Fitting a minibinder to a mixed polar and aliphatic surface

A site that sets aliphatic side chains among small hydroxyl groups and positive charges poses a problem of balance: a binder must cover the nonpolar surface without leaving the neighbouring polar groups buried and unpaired. The target here, a bacterial phosphomevalonate dehydratase small subunit-like domain-containing protein, presents such a site to an 88-residue minibinder. All structures and outcomes described below are computed predictions, and none has been measured in the laboratory.

The target sequence is: MIELRGRGIVPGVAEAPALVTHEPISGFGGIDVATGTIIEPRHELFGVCFTGRVLVFPGAKGSSGWSGFFQSTRLMGTAPAAMVFDVLTTKAVLGAIVTRVPTVVQAVPSALDVVRTGDVVRVDGTSGLIQVRCDDARTLRSSGDDDGSFTQWKTSSDRR

The starting binder is: DEYEVIEADEEIADKIEKLAPIMKNSGVDPMYSLELAYKLYLHYMNNGGKITEKDVDKFVEKAKKEYGFSDEEAKIVRKGYLKIKKAL

In silico complex, binder last:
Amino acid sequence: MIELRGRGIVPGVAEAPALVTHEPISGFGGIDVATGTIIEPRHELFGVCFTGRVLVFPGAKGSSGWSGFFQSTRLMGTAPAAMVFDVLTTKAVLGAIVTRVPTVVQAVPSALDVVRTGDVVRVDGTSGLIQVRCDDARTLRSSGDDDGSFTQWKTSSDRR
Amino acid sequence: DEYEVIEADEEIADKIEKLAPIMKNSGVDPMYSLELAYKLYLHYMNNGGKITEKDVDKFVEKAKKEYGFSDEEAKIVRKGYLKIKKAL
Repeated sequence: MIELRGRGIVPGVAEAPALVTHEPISGFGGIDVATGTIIEPRHELFGVCFTGRVLVFPGAKGSSGWSGFFQSTRLMGTAPAAMVFDVLTTKAVLGAIVTRVPTVVQAVPSALDVVRTGDVVRVDGTSGLIQVRCDDARTLRSSGDDDGSFTQWKTSSDRR
Repeated sequence: DEYEVIEADEEIADKIEKLAPIMKNSGVDPMYSLELAYKLYLHYMNNGGKITEKDVDKFVEKAKKEYGFSDEEAKIVRKGYLKIKKAL
């Protein structure tokens, strides 16, 4: 378990698998609100659905319409379960507010440095607490040589 | 893009969603209506709910610079602000 603390901007609690990207996300031309999917052709998450995930990203890019696009994901039932990001822009903050999902911003250390896609993450937008379930190898490898065949099965295999 | 901070507010999403149509119906481009309603609400709250016409003019001039509005678009935004002020 790794704990991060940031600034809670939308209250509530969600716990879900993370979806992590190091590339900013666009609204217009960047997401399909009906499917909750990244559609920017060159984005590293192209074709990936964020619905029901803890979406971890650097921040918004693109037009002021960003907040309206993310609002539409709530209205269509395709929104992420929570948002976690670092770069504060009006469009991103407003988008989190009108999407009405738990949101923590500017976590220390940065969630982008800690969280990997598939980690089960609990986001508390009221307190600003983020709790990350990760494999034990990540906790032990501070300087980071490859440890061979180690895999991300620890949370699913704690009984097996 | 300039961001003004507000404390978490359980009612803020509802407030913004009620205010944005007022901006749109005043003639503000739908692309900006949600964001302008949000910035207006923050401006109103940061002034303790006591907004003079000079305060409105300052908001409109800042928005004009930030979004590149023409003089005519700025007049529409001002009209929208005054309608929202009456509703608040």

At the outset, the binder's first helix places A13 against target I97 and R100, while D14 forms a salt bridge with target R100 and E17 with target R74 and R100. From the second helix, Y32, L34, E35, Y38 and K39 together cover target S64, S67, T90, L94, I97 and V98. Each step mutates the baseline, meaning the best design so far, and is judged against it. Residues belong to the binder unless marked as the target's.

The first step, D1E/A8F, weakens the modelled interaction and is discarded. In the N-terminal loop, A8 only grazes target G8 and I9, whereas phenylalanine lies against target V10, P11 and I97. However, the hydrogen bond from D1 to the backbone of target T90 disappears, and A13 and Y38 both leave target I97. These losses may outweigh the new contacts, though either mutation could be responsible.

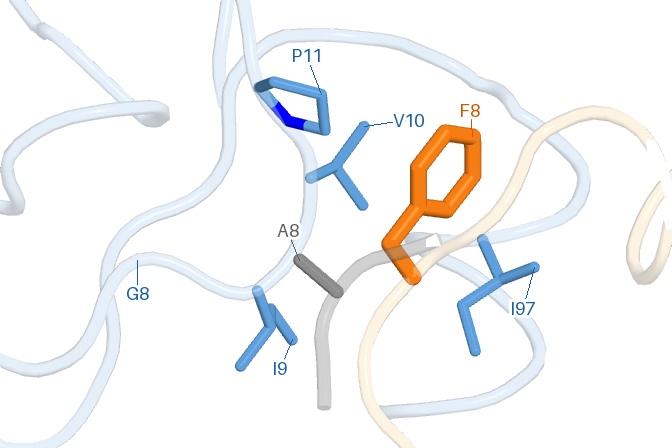
A8F is shown beside target G8, I9, V10, P11 and I97, with the old side chain in gray, the new one in orange and target residues in blue. Each close-up shows one of several predicted models, with close polar atoms joined by dashes; the discussion ignores those that don't recur across predictions.

With K39Q, the modelled interaction also gets weaker, so the starting design stands. This second-helix lysine rests on target T90, which glutamine scarcely reaches, and E35 loses its hydrogen bond to target S64. The longer methylene chain of lysine probably covers the threonine better.

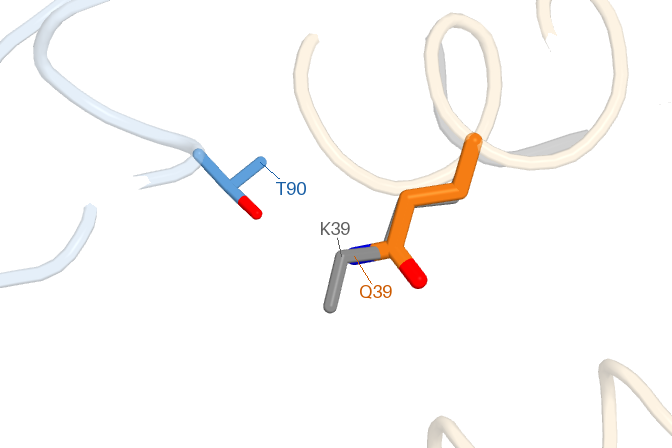
K39Q is shown with target T90.

I12F makes the modelled interaction much stronger and enters the baseline. Isoleucine in the first helix only brushes target I97, while phenylalanine packs against it, plausibly because the larger ring spans a gap and buries nonpolar surface. M31 and E35 also settle against target S64, although E35 gives up its hydrogen bond there.

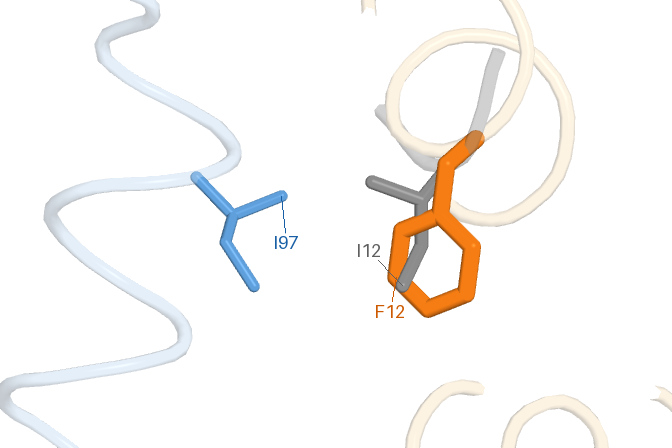
I12F is shown with target I97.

Under A8F/Y67F, the modelled interaction becomes much weaker, and neither mutation is kept. F8 retains alanine's backbone hydrogen bond with target I9 and its contact with target I97, and adds target V10 and P11. Yet A13 parts from target R100, and Y38 from target I97. In the third helix, position 67 loses a marginal contact with target S64. Bulk at position 8 may again disturb nearby packing, but the two effects cannot be separated.

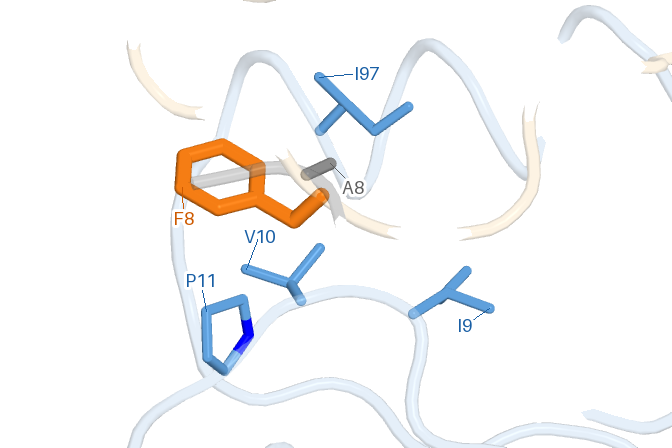
A8F is shown among target I9, V10, P11 and I97.

The pair Y3W/L34Y greatly weakens the modelled interaction and is set aside. In the baseline, loop residue Y3 lies across target L88, T89 and T90 and hydrogen bonds to both the backbone and side chain of that last threonine. Tryptophan, larger and lacking the hydroxyl, keeps only a faint contact with target T90. Y34 exchanges leucine's contact with target S67 for target Q71 and V98, including a hydrogen bond to the glutamine. Loss of the Y3 anchor is a likely cause, though Y34 may contribute.

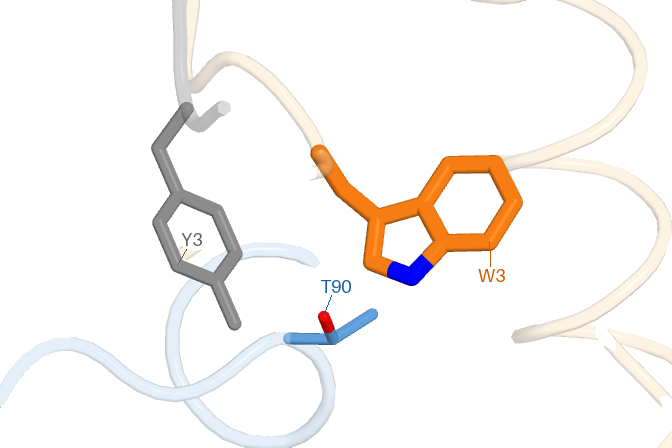
Y3W is shown near target T90, with the old binder laid onto the new pose.

A8G leaves the modelled interaction about as strong as before, and the baseline keeps alanine. Glycine makes no steady contact, giving up the backbone hydrogen bond with target I9 and the packing against target I97. These contacts apparently contribute little on balance.

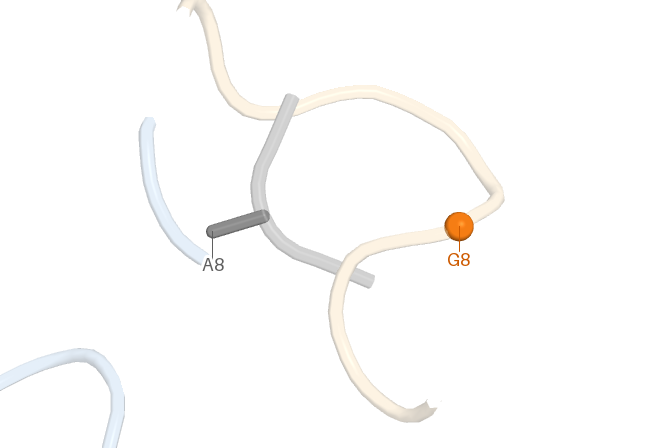
A8G is shown with the old binder laid onto the new pose and no target residue near enough to draw.

After Y3T/D9V, the modelled interaction is far weaker, and the variant is dropped. It cannot be placed reliably on the target, so its contacts are unknown. Loop residue D9 only skims target P11 in the baseline, whereas Y3 is extensively engaged. A threonine too short to replace the tyrosine is therefore the more plausible, but unproven, explanation.

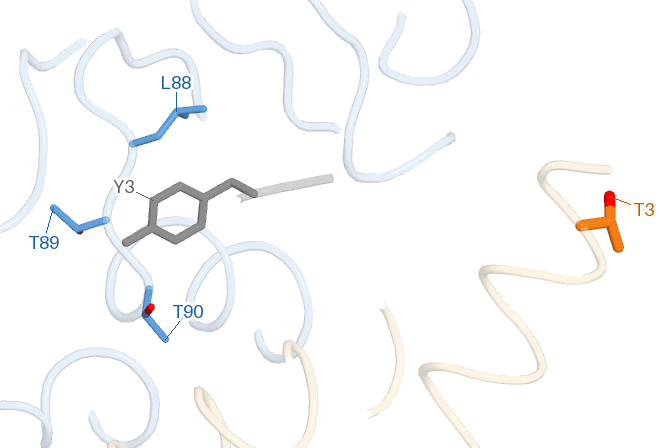
Y3T is shown with target L88, T89 and T90, the variant laid onto the earlier design's pose.

Y32L/E35D weakens the modelled interaction sharply and is not retained. Leucine preserves the contact that Y32 makes with target S64. E35, however, spans target S64, T90 and L94, and aspartate keeps only the last of these while gaining a hydrogen bond to target S67. Since charge is conserved, lost reach may matter, although a cost from Y32L cannot be excluded.

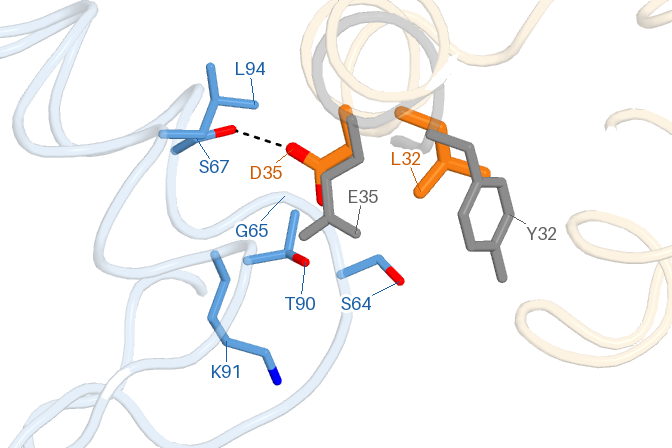
E35D and Y32L are shown with target S64, G65, S67, T90, K91 and L94.

E35Q alone yields a much weaker modelled interaction, so glutamate stays. Glutamine still meets target S64 and L94 but loses target T90, and Y3 slips off target T89. The two side chains are nearly equal in size, which suggests that the negative charge matters, perhaps because target K91 is nearby.

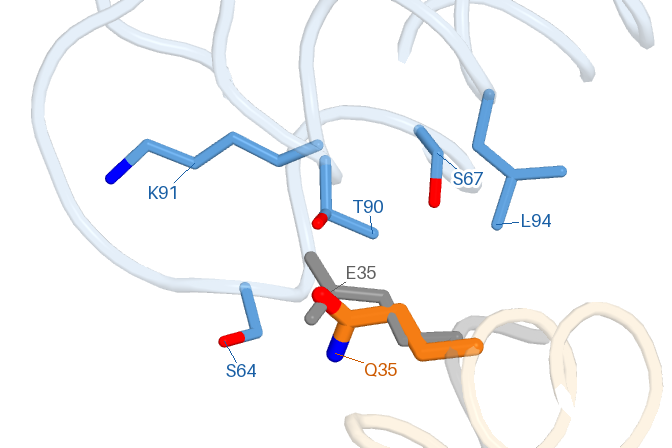
E35Q is shown with target S64, S67, T90, K91 and L94.

The modelled interaction gets much weaker with E10Q/L34V, which is likewise discarded. In the baseline, first-helix E10 is at the edge of contact with target R100, and L34 rests on target S67. The variant has no dependable bound arrangement to compare. Removing an acid near an arginine could be costly, as could placing a short, β-branched residue in a helix.

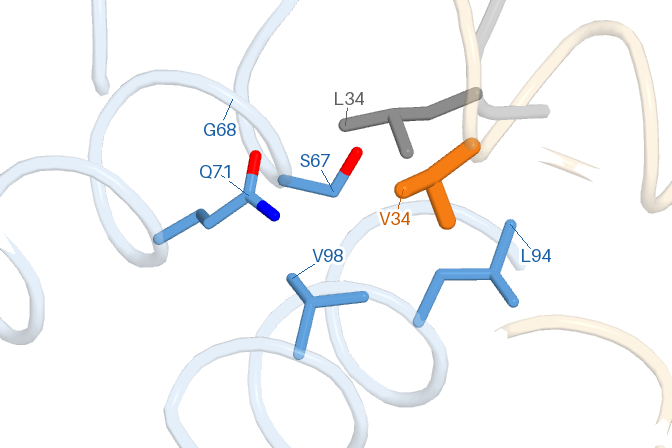
L34V is shown with target S67, G68, Q71, L94 and V98.

On its own, L34I makes the modelled interaction far weaker, and leucine remains. The side chain shifts from target S67 to target L94, while Y3, M31 and Y38 lose contact with target T89, S64 and I97, respectively. Because the two residues are isomers, shape is the likely issue: branching next to the backbone may change how the helix sits.

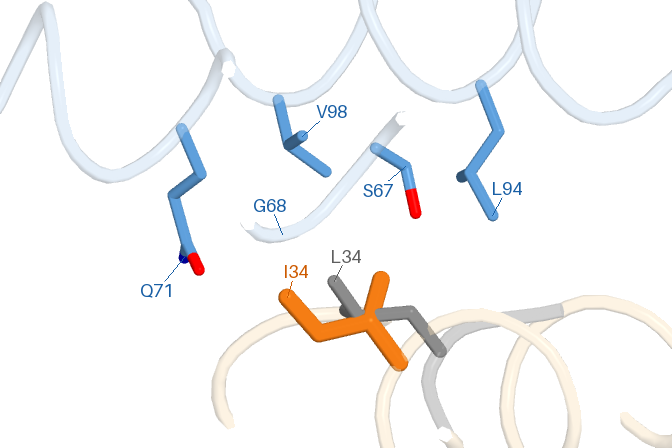
L34I is shown with target S67, G68, Q71, L94 and V98.

V5L/A8G has little effect on the strength of the modelled interaction, and the baseline is unchanged. Loop position 5 trades packing against target I9 for a backbone hydrogen bond to target R7. G8 keeps the backbone bond with target I9 but leaves target I97. This stretch of loop seems to have several comparable ways of meeting the target strand.

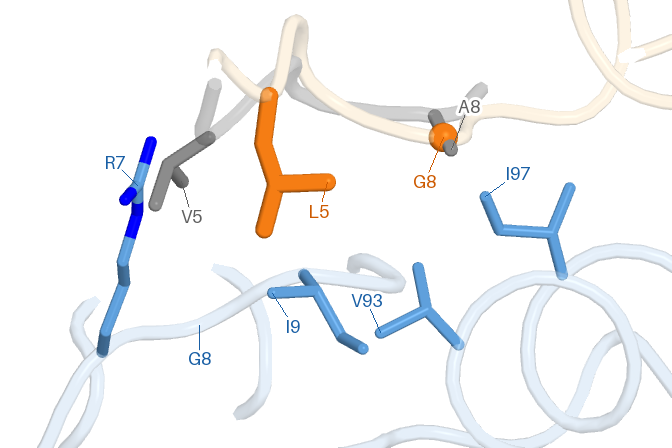
A8G and V5L are shown with target R7, G8, I9, V93 and I97.

With M31D/Y38F, the modelled interaction again holds roughly level, and the pair is not adopted. F38 covers target T90, L94 and I97 just as tyrosine does, suggesting that the ring matters more than the hydroxyl. D31 loosens the second helix's contact with target S64, while Y3 gains contacts with target R7 and V93 that may compensate.

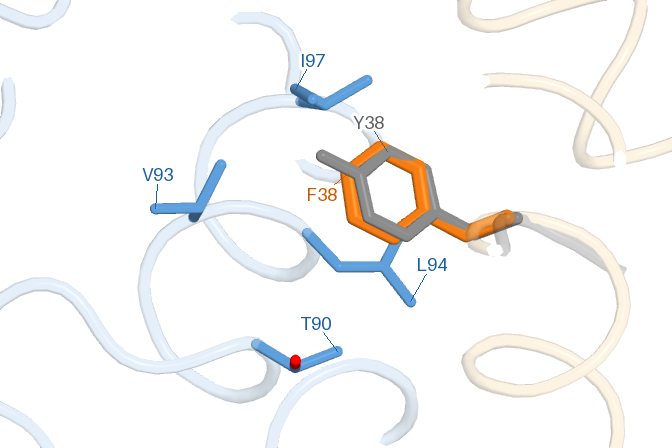
Y38F is shown with target T90, V93, L94 and I97.

A8W gives a weaker modelled interaction and is left behind. Tryptophan lies against target V10, P11 and I97 and hydrogen bonds to the backbone of target I97, but alanine's backbone bond with target I9 is gone. As in both phenylalanine variants, A13 loses target R100 and Y38 loses target I97. A large ring here appears to make its own contacts at the expense of the overall fit.

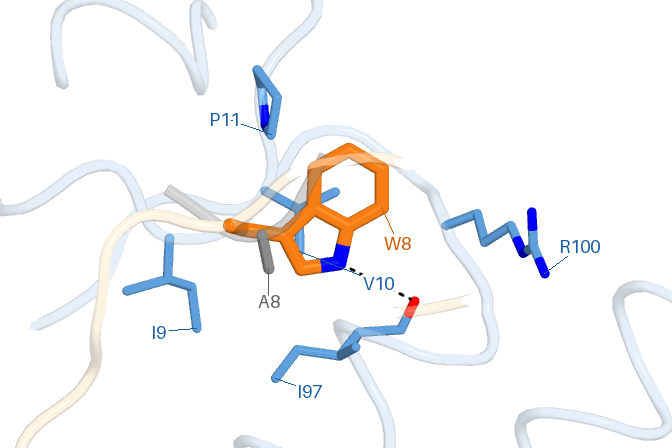
A8W is shown with target I9, V10, P11, I97 and R100.

E7Y/A8G strengthens the modelled interaction, and both mutations join I12F in the baseline. Loop residue E7 has only glancing contacts with target I9, P11 and T126, and Y7 merely brushes target I97. G8 gives up alanine's backbone bond and packing, and Y38 leaves target I97. The contacts do not explain the gain. Since A8G alone is neutral, the result points to E7Y, at least when glycine follows it.

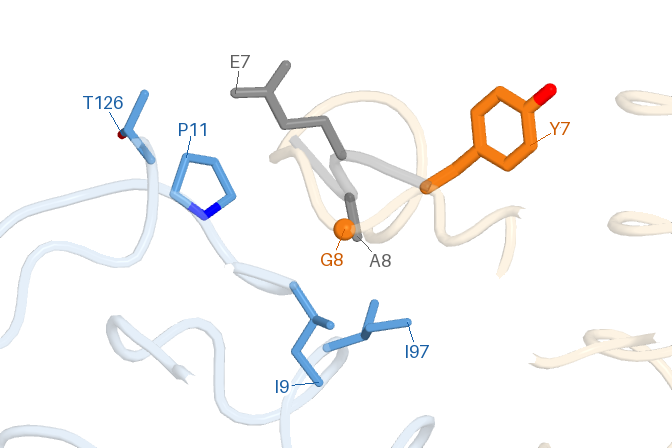
A8G and E7Y are shown with target I9, P11, I97 and T126.

When E35K is introduced, the modelled interaction becomes much weaker, and glutamate is retained. Lysine keeps target T90 but loses target S64 and L94, and M31 also leaves target S64. Repulsion from target K91 is a reasonable inference, consistent with the cost of neutralizing this position.

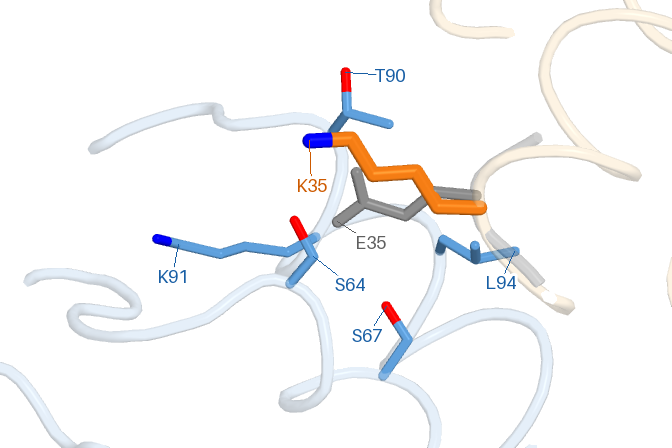
E35K is shown with target S64, S67, T90, K91 and L94.

G8N/A13E greatly weakens the modelled interaction and is not carried forward. In the baseline, G8 only skirts the target, while A13 fits against target I97 and R100. No reliable placement emerges for the variant. Glutamate may be too large for the space alanine occupies despite the nearby arginine, or asparagine may restrict the loop.

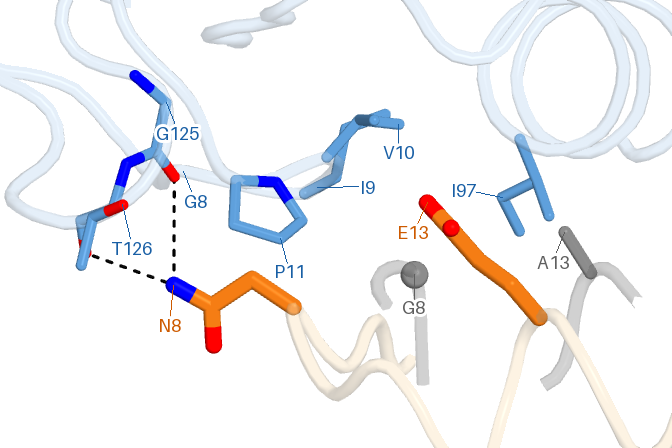
G8N and A13E are shown with target G8, I9, V10, P11, I97, G125 and T126.

The best design overall is thus E7Y/A8G/I12F, with a confidently predicted interface and a modelled interaction much stronger than that of the start. Its sequence is: DEYEVIYGDEEFADKIEKLAPIMKNSGVDPMYSLELAYKLYLHYMNNGGKITEKDVDKFVEKAKKEYGFSDEEAKIVRKGYLKIKKAL

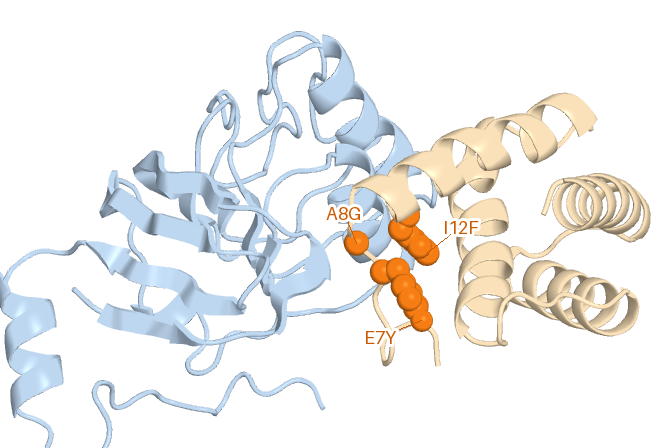
The final complex is shown with the target in pale blue, the binder in pale orange and the side chains that differ from the start as orange spheres.

For this target, the predictions favor a binder that engages through two helices and the N-terminal loop. On the first helix, they favor phenylalanine at position 12 against target I97 and probably a small residue at 13. The acids D14 and E17 pair with the target's arginines, although neither is varied here. On the second helix, they favor leucine at 34 against target S67 and glutamate at 35 across target S64, T90 and L94, with a ring at 38, either tyrosine or phenylalanine, and lysine at 39 over target T90. In the loop, tyrosine at 3 appears to anchor the binder around target T90, and tyrosine at 7 is favored alongside glycine at 8.

The predictions disfavor bulky aromatics at position 8, β-branching at 34 and neutralizing or reversing the charge at 35. Replacing Y3, enlarging A13 and shortening E35 also look risky, though that evidence comes only from paired mutations.